The starting design is a nanobody, a single antibody domain of 124 residues, set against an Ig-like domain-containing protein from a placental mammal. It meets this target mainly through its CDR2 and CDR3 loops, with some help from CDR1. Every structure and binding outcome here is a computational prediction, and none comes from an assay. Numbering is sequential along each chain and follows no antibody scheme.

Target: MITEFLSLLCLGLSMGFEDEKKNETLTKPYLSALPSPVVEWGGNVTLRCQGHFQNVTFMLGKLQDSGYREEQRSAGHTAEFFLTNLEPKDSGTYFCAYKTMASQEWSEQSEHLQLEVTDDRGKHRAPPAGK

Starting nanobody: QVQLQESGGGLVQAGGSLRLSCAASEHTYTIMALGWFRQAPGKEREFVAAINVMDDSTYYADSVKGRFTISRDNAKRTQYLQMSSLKPEDTAVYYCAASESLAGPRLQERYVYWGQGTQVTVSS

A model of the two together, with the target as the first chain:
Amino acid sequence: MITEFLSLLCLGLSMGFEDEKKNETLTKPYLSALPSPVVEWGGNVTLRCQGHFQNVTFMLGKLQDSGYREEQRSAGHTAEFFLTNLEPKDSGTYFCAYKTMASQEWSEQSEHLQLEVTDDRGKHRAPPAGK
Amino acid sequence: QVQLQESGGGLVQAGGSLRLSCAASEHTYTIMALGWFRQAPGKEREFVAAINVMDDSTYYADSVKGRFTISRDNAKRTQYLQMSSLKPEDTAVYYCAASESLAGPRLQERYVYWGQGTQVTVSS
């Protein structure tokens, strides 16, 4: 009886394994803007979050808007977030992170990326003042 | 410039319940996790519970799982620790804290904003 419990609890299996997993910090992903972090009004950008593990959930966030979140599960190491028809109010500080399905733990957040949506639309496309 | 203030501590009988509150003086964009830590006399400060702002995932010390619940109300800039089935070993000063780091919500060194603490005493 005691031997059976001790052999199950003589686990080096579970406790050591779990302690080792909890000691690893998930390395921050790399966030980039394609083609550029500066975008014209009405333009598009792809924000690419590149992590280090397969089969993770990526999330894109914006510091100035805590309600803004975009989620994407990826089988690979990368998620691409397509932002379209951008307006100057979409400017701000973006970041991404990932969470593995196994651990429920988030990585460090990426370096922050400044997205600027310019208001030069009027300089190129504004109708003539008389019209 | 965030200042945190705990409330709700006090004396309670074993098996009882308390709800701790922690109010923040202002919202900051950079906070990624909210947490509770505690320090019993003569012991090191230890992790109790945390909640992250990405998806409200929660984390608990093994000693409090199933008895304590962390939550937050972003509109009120307030986090809560609901404590149930209290035991004498839960006696401690409880600190609320906030972190600018998403990873490592159990690690006290990740937390940059701290309250002054509120005493919880559980009598047998």
């Amino acid at each position: 009886m005691i031997t059976e419990f001790l052999s199950l609890l003589c686990l080096g299996l579970s406790m050591g394994f779990e302690d080792e997993k909890k000691n690893e910090t998930l390395t921050k992903p790399y966030l980039s803007a394609l083609p550029s972090p500066v975008v014209e009004w009405g333009g598009n950008v792809t924000l690419r979050c590149q992590g280090h593990f397969q089969n993770v959930t990526f999330m894109l966030g914006k510091l100035q808007d805590s309600g803004y979140r975009e989620e994407q599960r990826s089988a690979g190491h990368t998620a691409e977030f397509f932002l379209t028809n951008l307006e100057p109010k979409d400017s701000g500080t973006y970041f991404c992170a990932y969470k593995t399905m196994a651990s429920q733990e988030w990585s460090e957040q990426s370096e922050h990326l400044q997205l600027e949506v310019t208001d030069d639309r009027g300089k190129h496309r504004a109708p003539p003042a008389g019209k | 410039q965030v200042q945190l203030q705990e409330s709700g501590g006090g004396l309670v009988q074993a098996g009882g319940s308390l709800r701790l509150s922690c109010a923040a003086s202002e919202h900051t964009y950079t906070i990624m996790a909210l947490g509770w830590f505690r320090q019993a006399p003569g012991k090191e400060r230890e992790f109790v519970a945390a909640i992250n702002v990405m998806d409200d995932s929660t984390y608990y010390a093994d000693s409090v799982k199933g008895r304590f619940t962390i939550s937050r109300d972003n509109a009120k800039r307030t986090q809560y620790l609901q404590m149930s089935s209290l035991k004498p070993e839960d006696t401690a000063v409880y600190y609320c804290a906030a972190s600018e780091s998403l990873a490592g919500p159990r690690l006290q060194e990740r937390y940059v904003y701290w309250g002054q603490g509120t005493q919880v005493t559980v009598s047998s």

In CDR1, Tyr29 rests against the target's Leu63 and Gln64, and Met32 against its Phe95. In CDR2, Met54 lies on a hydrophobic patch of target residues Met59, Phe95 and Trp106, while Asp55 forms a salt bridge to the target's Lys99 and a hydrogen bond to Trp106. In CDR3, Glu100 and Leu102 make backbone hydrogen bonds to the target's Gln109, and Ser101, Ala103 and Arg110 gather around its Glu108.

Each design is built on and compared with the working design, the best so far. Replacements are always in the binder.

Per the model, binding after Tyr29→Arg/Tyr59→Phe moves sharply downward. Arg puts a charge where a ring lay against the target's Leu63 and Gln64, and Phe removes a hydroxyl from a CDR2 residue that grazed its Gln104 and Trp106. No reliable placement emerges, so the cause stays open.

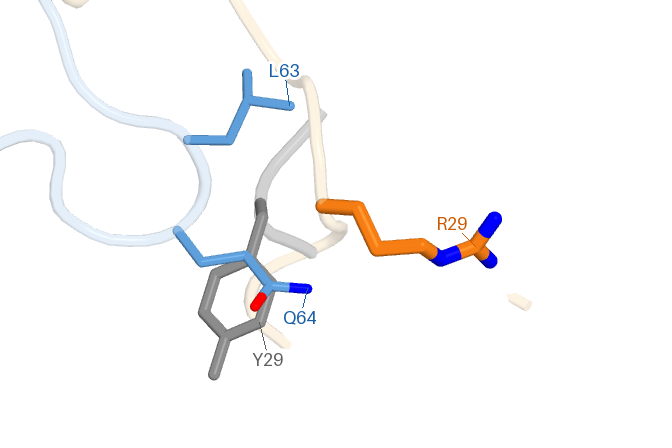
Tyr29→Arg beside the target's Leu63 and Gln64, with the old side chain gray, the new one orange and target residues blue. The close-ups each come from a single predicted structure, whose polar contacts are dashed; the text follows the consensus of the predictions, so the two can differ.

After Tyr29→Val/Tyr59→Arg, the binder is predicted to hold the target far more loosely than the working design does. Val has much less reach than Tyr, and Arg brings charge near the target's Trp106. The complex is too uncertain to show whether either matters.

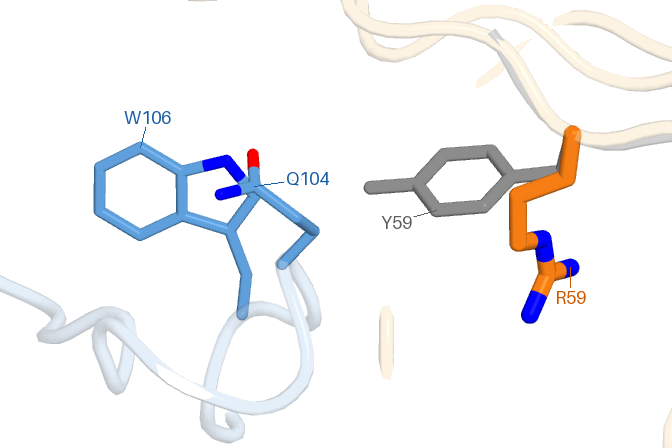
Tyr59→Arg, overlaid on the earlier pose, with the target's Gln104 and Trp106.

In the Tyr59→Met/Leu102→Glu variant, computed recognition of the target is much poorer. Leu102 lay against the target's Trp106, where a carboxylate would plausibly be costly to bury, although the model finds no convincing arrangement to confirm this.

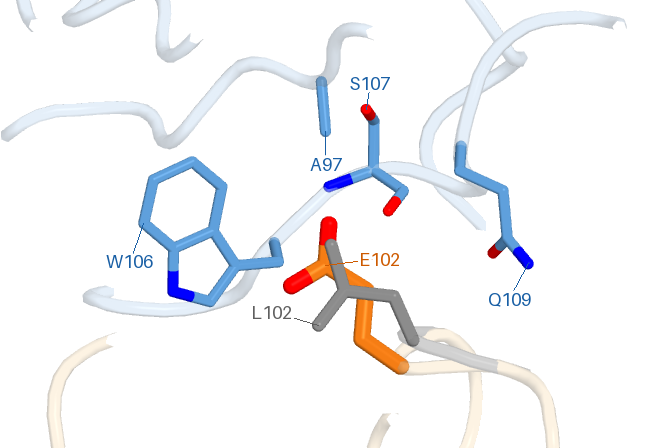
Leu102→Glu, overlaid on the earlier pose, with the target's Ala97, Trp106, Ser107 and Gln109.

Tyr29→Met/Ser101→Gly seems, in the model, to diminish affinity. Met keeps the contact with the target's Gln64 but loses Leu63. Gly has no hydroxyl, so Ser101's hydrogen bond to the target's Glu108 disappears. Either loss could contribute.

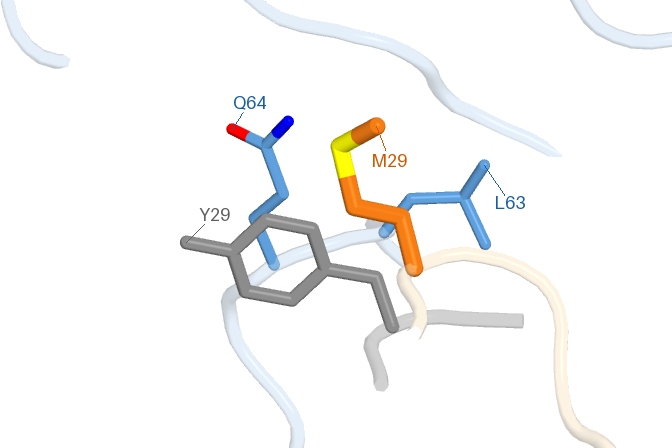
Tyr29→Met with the target's Leu63 and Gln64.

The binder bearing Leu102→Ile/Arg106→Tyr is expected to stick less well than the working design. Ile preserves the contact with the target's Trp106 and the backbone bond to Gln109, while Tyr only brushes its Glu105. The losses appear in CDR2: Met54 and Asp55 no longer press against Trp106, and the salt bridge to Lys99 breaks. Replacements in one loop can evidently disturb another.

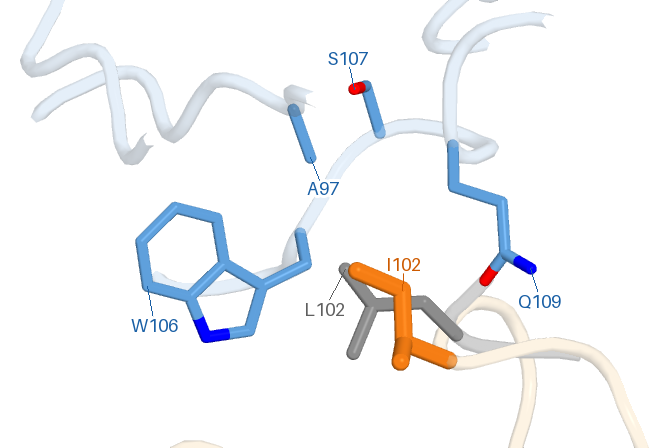
Leu102→Ile with the target's Ala97, Trp106, Ser107 and Gln109.

With Met54→Phe/Ala103→Pro, modelled binding falls steeply. Phe puts a rigid ring where flexible Met fitted the hydrophobic patch, and Pro constrains the backbone beside the target's Glu108. Without a trustworthy structure, we cannot blame either alone.

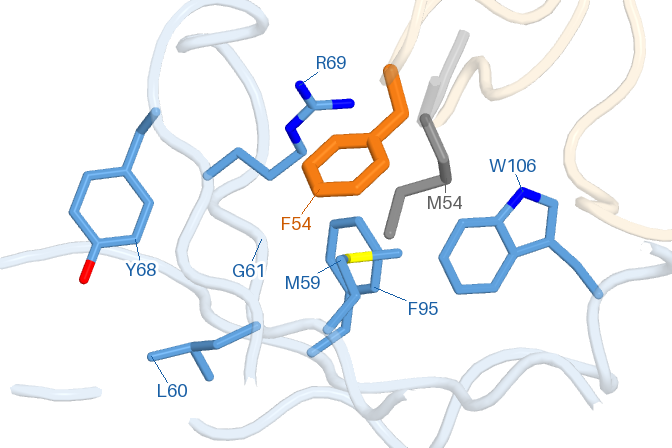
Met54→Phe among the target's Met59, Leu60, Gly61, Tyr68, Arg69, Phe95 and Trp106.

After Tyr29→Phe/Arg110→Thr, the predicted hold is far looser. Phe retains the ring, whereas Thr cannot replace Arg110's salt bridge to the target's Glu108. The lost charge is the likelier cause, though the binder finds no settled position.

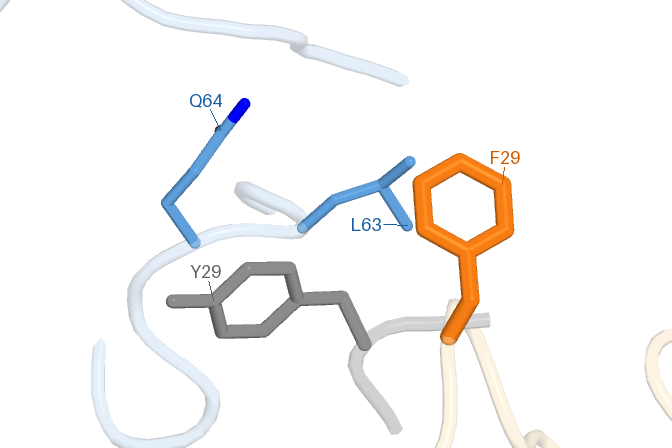
Tyr29→Phe, overlaid on the earlier pose, with the target's Leu63 and Gln64.

Recognition in the Ser101→Thr/Arg106→Asp variant is computed to be much poorer. Thr adds a methyl beside the hydroxyl that bonded to the target's Glu108. Arg106 had no lasting contact, but Asp may be repelled by the target's acidic Glu105 and Glu108. The binder's placement is too doubtful to check this.

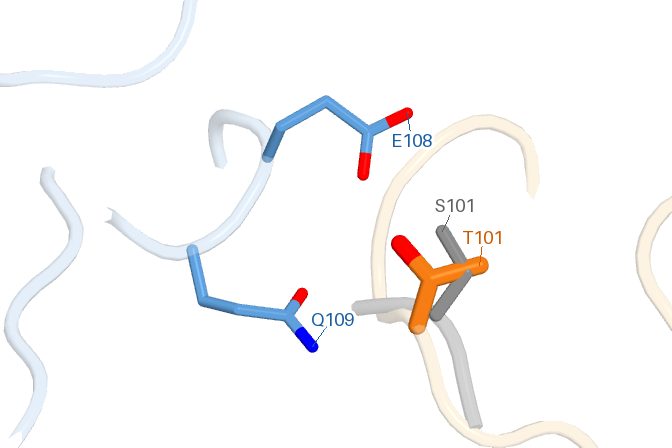
Ser101→Thr, overlaid on the earlier pose, with the target's Glu108 and Gln109.

Tyr29→Ile/Asn52→Ile appears to enhance predicted affinity. Ile29 keeps the target's Leu63 and gives up Gln64. In CDR2, Ile52 settles against the target's Trp106, which Asn only skimmed, and the binder's Tyr59 now meets Glu105. Better coverage of the tryptophan ring may explain the gain. Both replacements enter the working design.

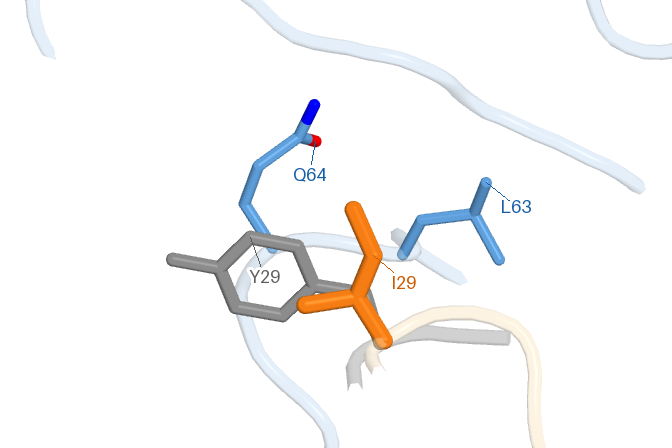
Tyr29→Ile with the target's Leu63 and Gln64.

The binder bearing Met54→Tyr/Gln108→Ala is predicted to stick better than the working design. Tyr54 keeps the target's Met59 and Phe95, trades Trp106 for Ser66, and hydrogen-bonds to the backbone of Lys62, while its own backbone bonds to Arg69. A ring with a polar tip seems to suit a greasy patch edged by exposed backbone.

The binder's Leu102 also reaches Met59 and Phe95, although Ile29 leaves Leu63 and Asp55 nears the target's like-charged Glu71. Binder position 108 has no stable contact before or after, which points to Tyr54 without isolating it. Both replacements are carried forward.

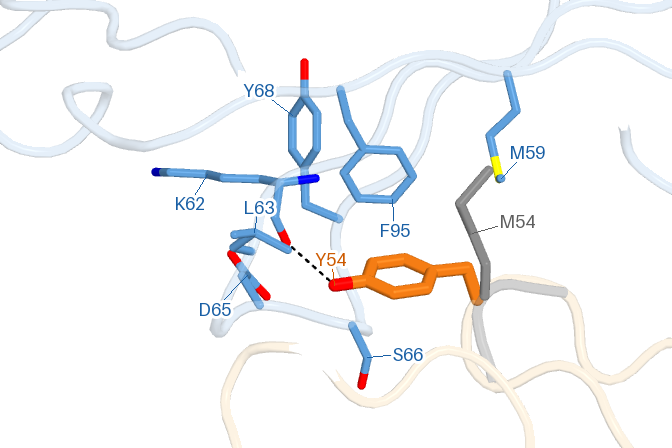
Met54→Tyr among the target's Met59, Lys62, Leu63, Asp65, Ser66, Tyr68 and Phe95.

Per the model, Tyr54→Gln/Ala103→Lys sends binding far downward. Gln keeps the hydrogen bonds to the target's Lys62 and Arg69 but loses Ser66. Lys103 stays by the target's Glu108 but lacks Ala's contact with Thr25, and the binder's Leu102 leaves Met59. The bonds at position 54 are thus insufficient here, and the ring's bulk may matter too.

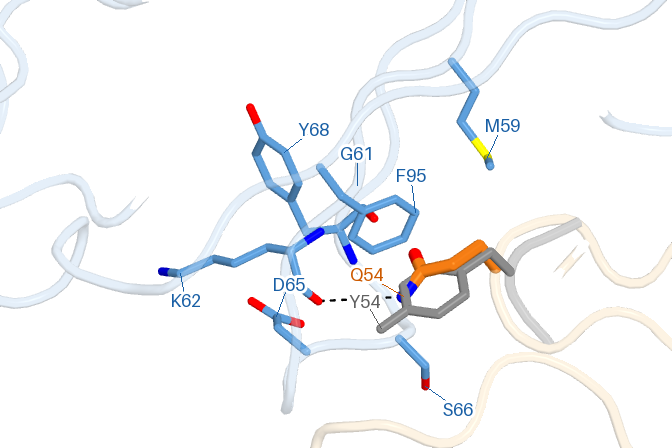
Tyr54→Gln among the target's Met59, Gly61, Lys62, Asp65, Ser66, Tyr68 and Phe95.

After Val53→Arg/Ser101→Arg, the binder is expected to hold on more loosely. Locally things look promising: Arg53 leans on the target's Ser66, and Arg101 turns the hydrogen bond to Glu108 into a salt bridge. However, the binder's Tyr54 loses its bond to Lys62, and Leu102 loses Phe95. The long side chains may gain their contacts by displacing more useful ones.

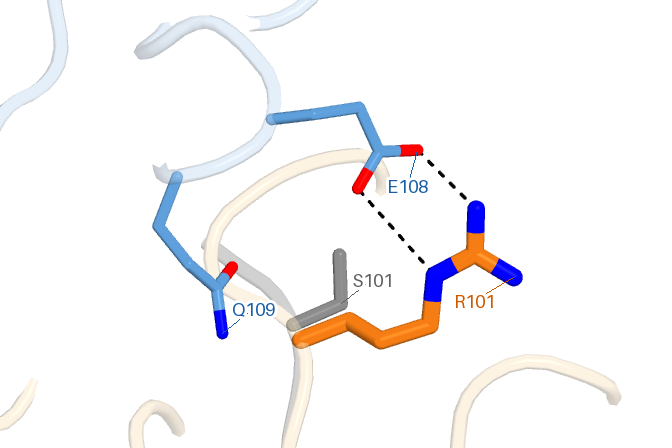
Ser101→Arg with the target's Glu108 and Gln109.

In the Val53→Tyr/Tyr54→Thr variant, modelled recognition is far poorer. Tyr53 merely grazes the target's Ser66, as Val did. Thr54 still touches Met59 and Phe95 but loses Ser66 and the Lys62 bond, presumably for lack of reach. The binder's Leu102 and Ala103 also lose Met59 and Thr25, respectively.

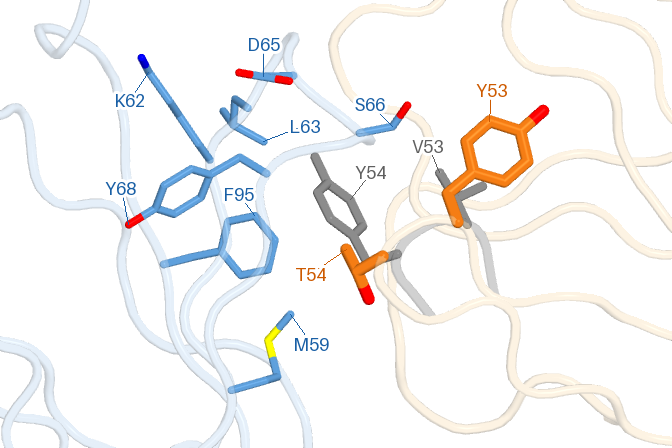
Val53→Tyr/Tyr54→Thr with the target's Met59, Lys62, Leu63, Asp65, Ser66, Tyr68 and Phe95.

Met32→His/Tyr54→Leu seems to diminish computed affinity greatly. His keeps the target's Phe95 but drops Gln109, which Met32 also touches in the working design. Leu54 contacts Met59 and Trp106 but gives up Phe95, Ser66 and the Lys62 bond. A purely aliphatic side chain apparently cannot do all that Tyr does.

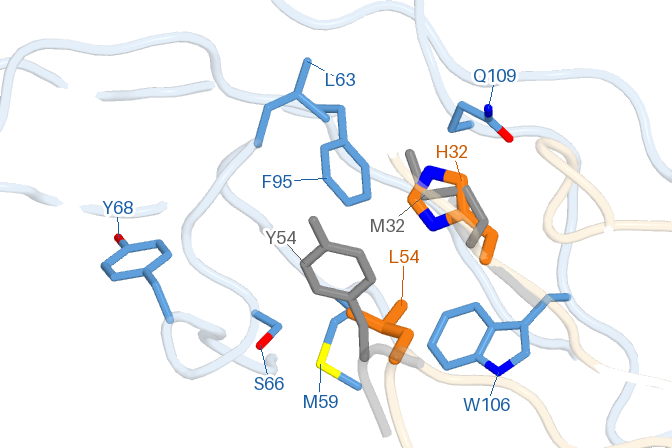
Met32→His/Tyr54→Leu with the target's Met59, Leu63, Ser66, Tyr68, Phe95, Trp106 and Gln109.

The binder bearing Ser101→His/Gly104→Leu sticks worse than the working design in the prediction. Leu spreads over the target's Asn23, Glu24 and Thr25, but the binder's Ala103 loses Thr25, and His101 makes no hydrogen bond to Glu108. Extra contact at this polar edge does not appear to repay those losses.

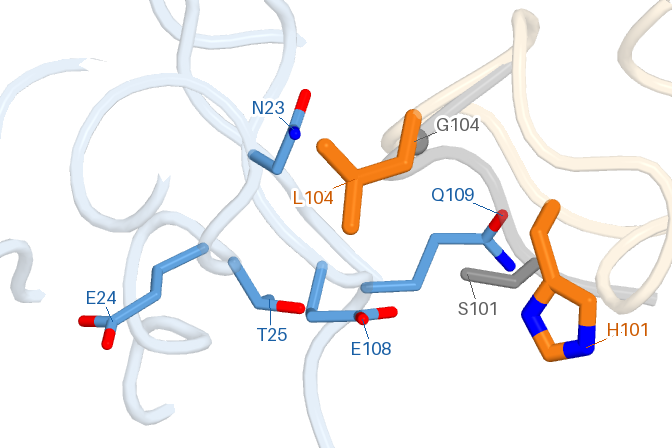
Ser101→His/Gly104→Leu with the target's Asn23, Glu24, Thr25, Glu108 and Gln109.

Modelled binding after Val53→Leu/Pro105→Phe drops a long way. Phe touches the target's Glu105, as Pro did, while Leu53 has no lasting partner. The binder's Tyr54 exchanges Ser66 and the Lys62 bond for Trp106, which Ile52 no longer contacts. Removing a proline may loosen CDR3, or Leu may shift CDR2.

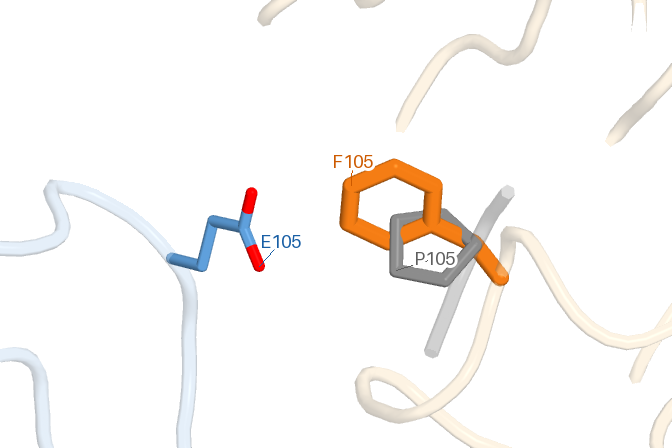
Pro105→Phe with the target's Glu105.

After Thr28→Ile/Ile52→Thr, the binder is predicted to hold on more tightly. Position 28 in CDR1 stays clear of the target, and the smaller Thr52 still lies against Trp106. The binder's Ile29 regains Leu63 and Tyr54 adds Gly61, while Leu102 releases Met59 and Phe95. These trades do not clearly explain the gain. Both replacements are kept.

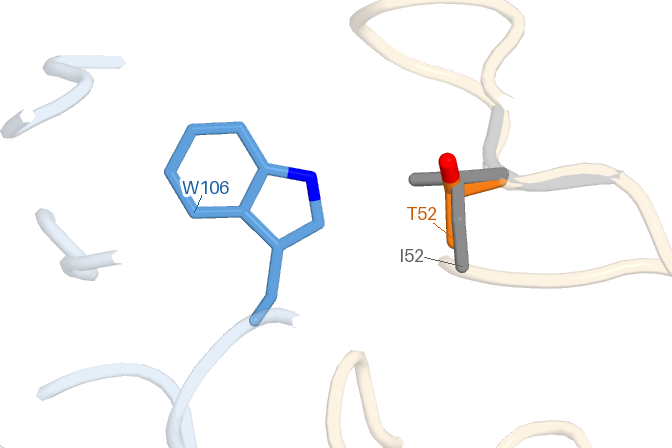
Ile52→Thr with the target's Trp106.

This design is the best overall. It carries Thr28→Ile/Tyr29→Ile/Asn52→Thr/Met54→Tyr/Gln108→Ala and is predicted to bind far better than the start, with a confidently modelled interface.

Final nanobody: QVQLQESGGGLVQAGGSLRLSCAASEHIITIMALGWFRQAPGKEREFVAAITVYDDSTYYADSVKGRFTISRDNAKRTQYLQMSSLKPEDTAVYYCAASESLAGPRLAERYVYWGQGTQVTVSS

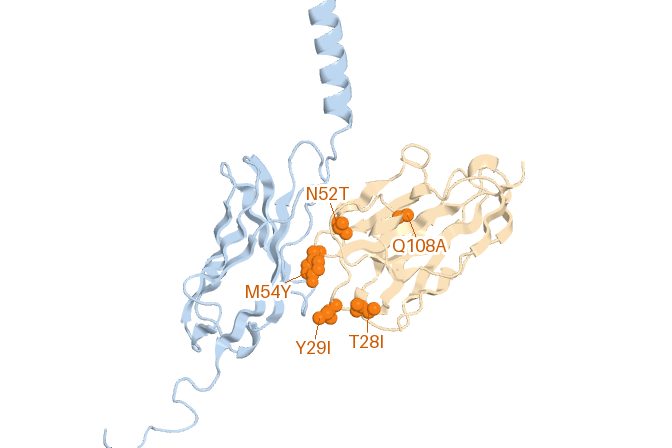
The whole final complex, with the target pale blue, the binder pale orange and side chains that differ from the start as orange spheres.

Because replacements came in pairs, the preferences we draw are inferences. The predictions favor Tyr at binder position 54, covering the target's Met59 and Phe95 while bonding to the Lys62 backbone. Around the target's Trp106, they favor a compact, branched Thr or Ile at 52, Leu at 102, and Asp55, which also pairs with Lys99. In CDR1, Ile29 suits the target's Leu63, and Met32 its Phe95.

The target's acidic loop is best met by Ser101 and Arg110 at Glu108, and by Arg106, which in the final design forms a salt bridge to Glu105 alongside the binder's Tyr59. The backbone bonds from binder positions 100 and 102 to Gln109 are worth preserving.

The predictions argue against acidic residues at binder positions 102 and 106, larger side chains at 53, and giving up Ser101, Arg110 or Tyr54. Above all, they discourage gaining peripheral contacts at the expense of those around the target's Met59, Phe95 and Trp106.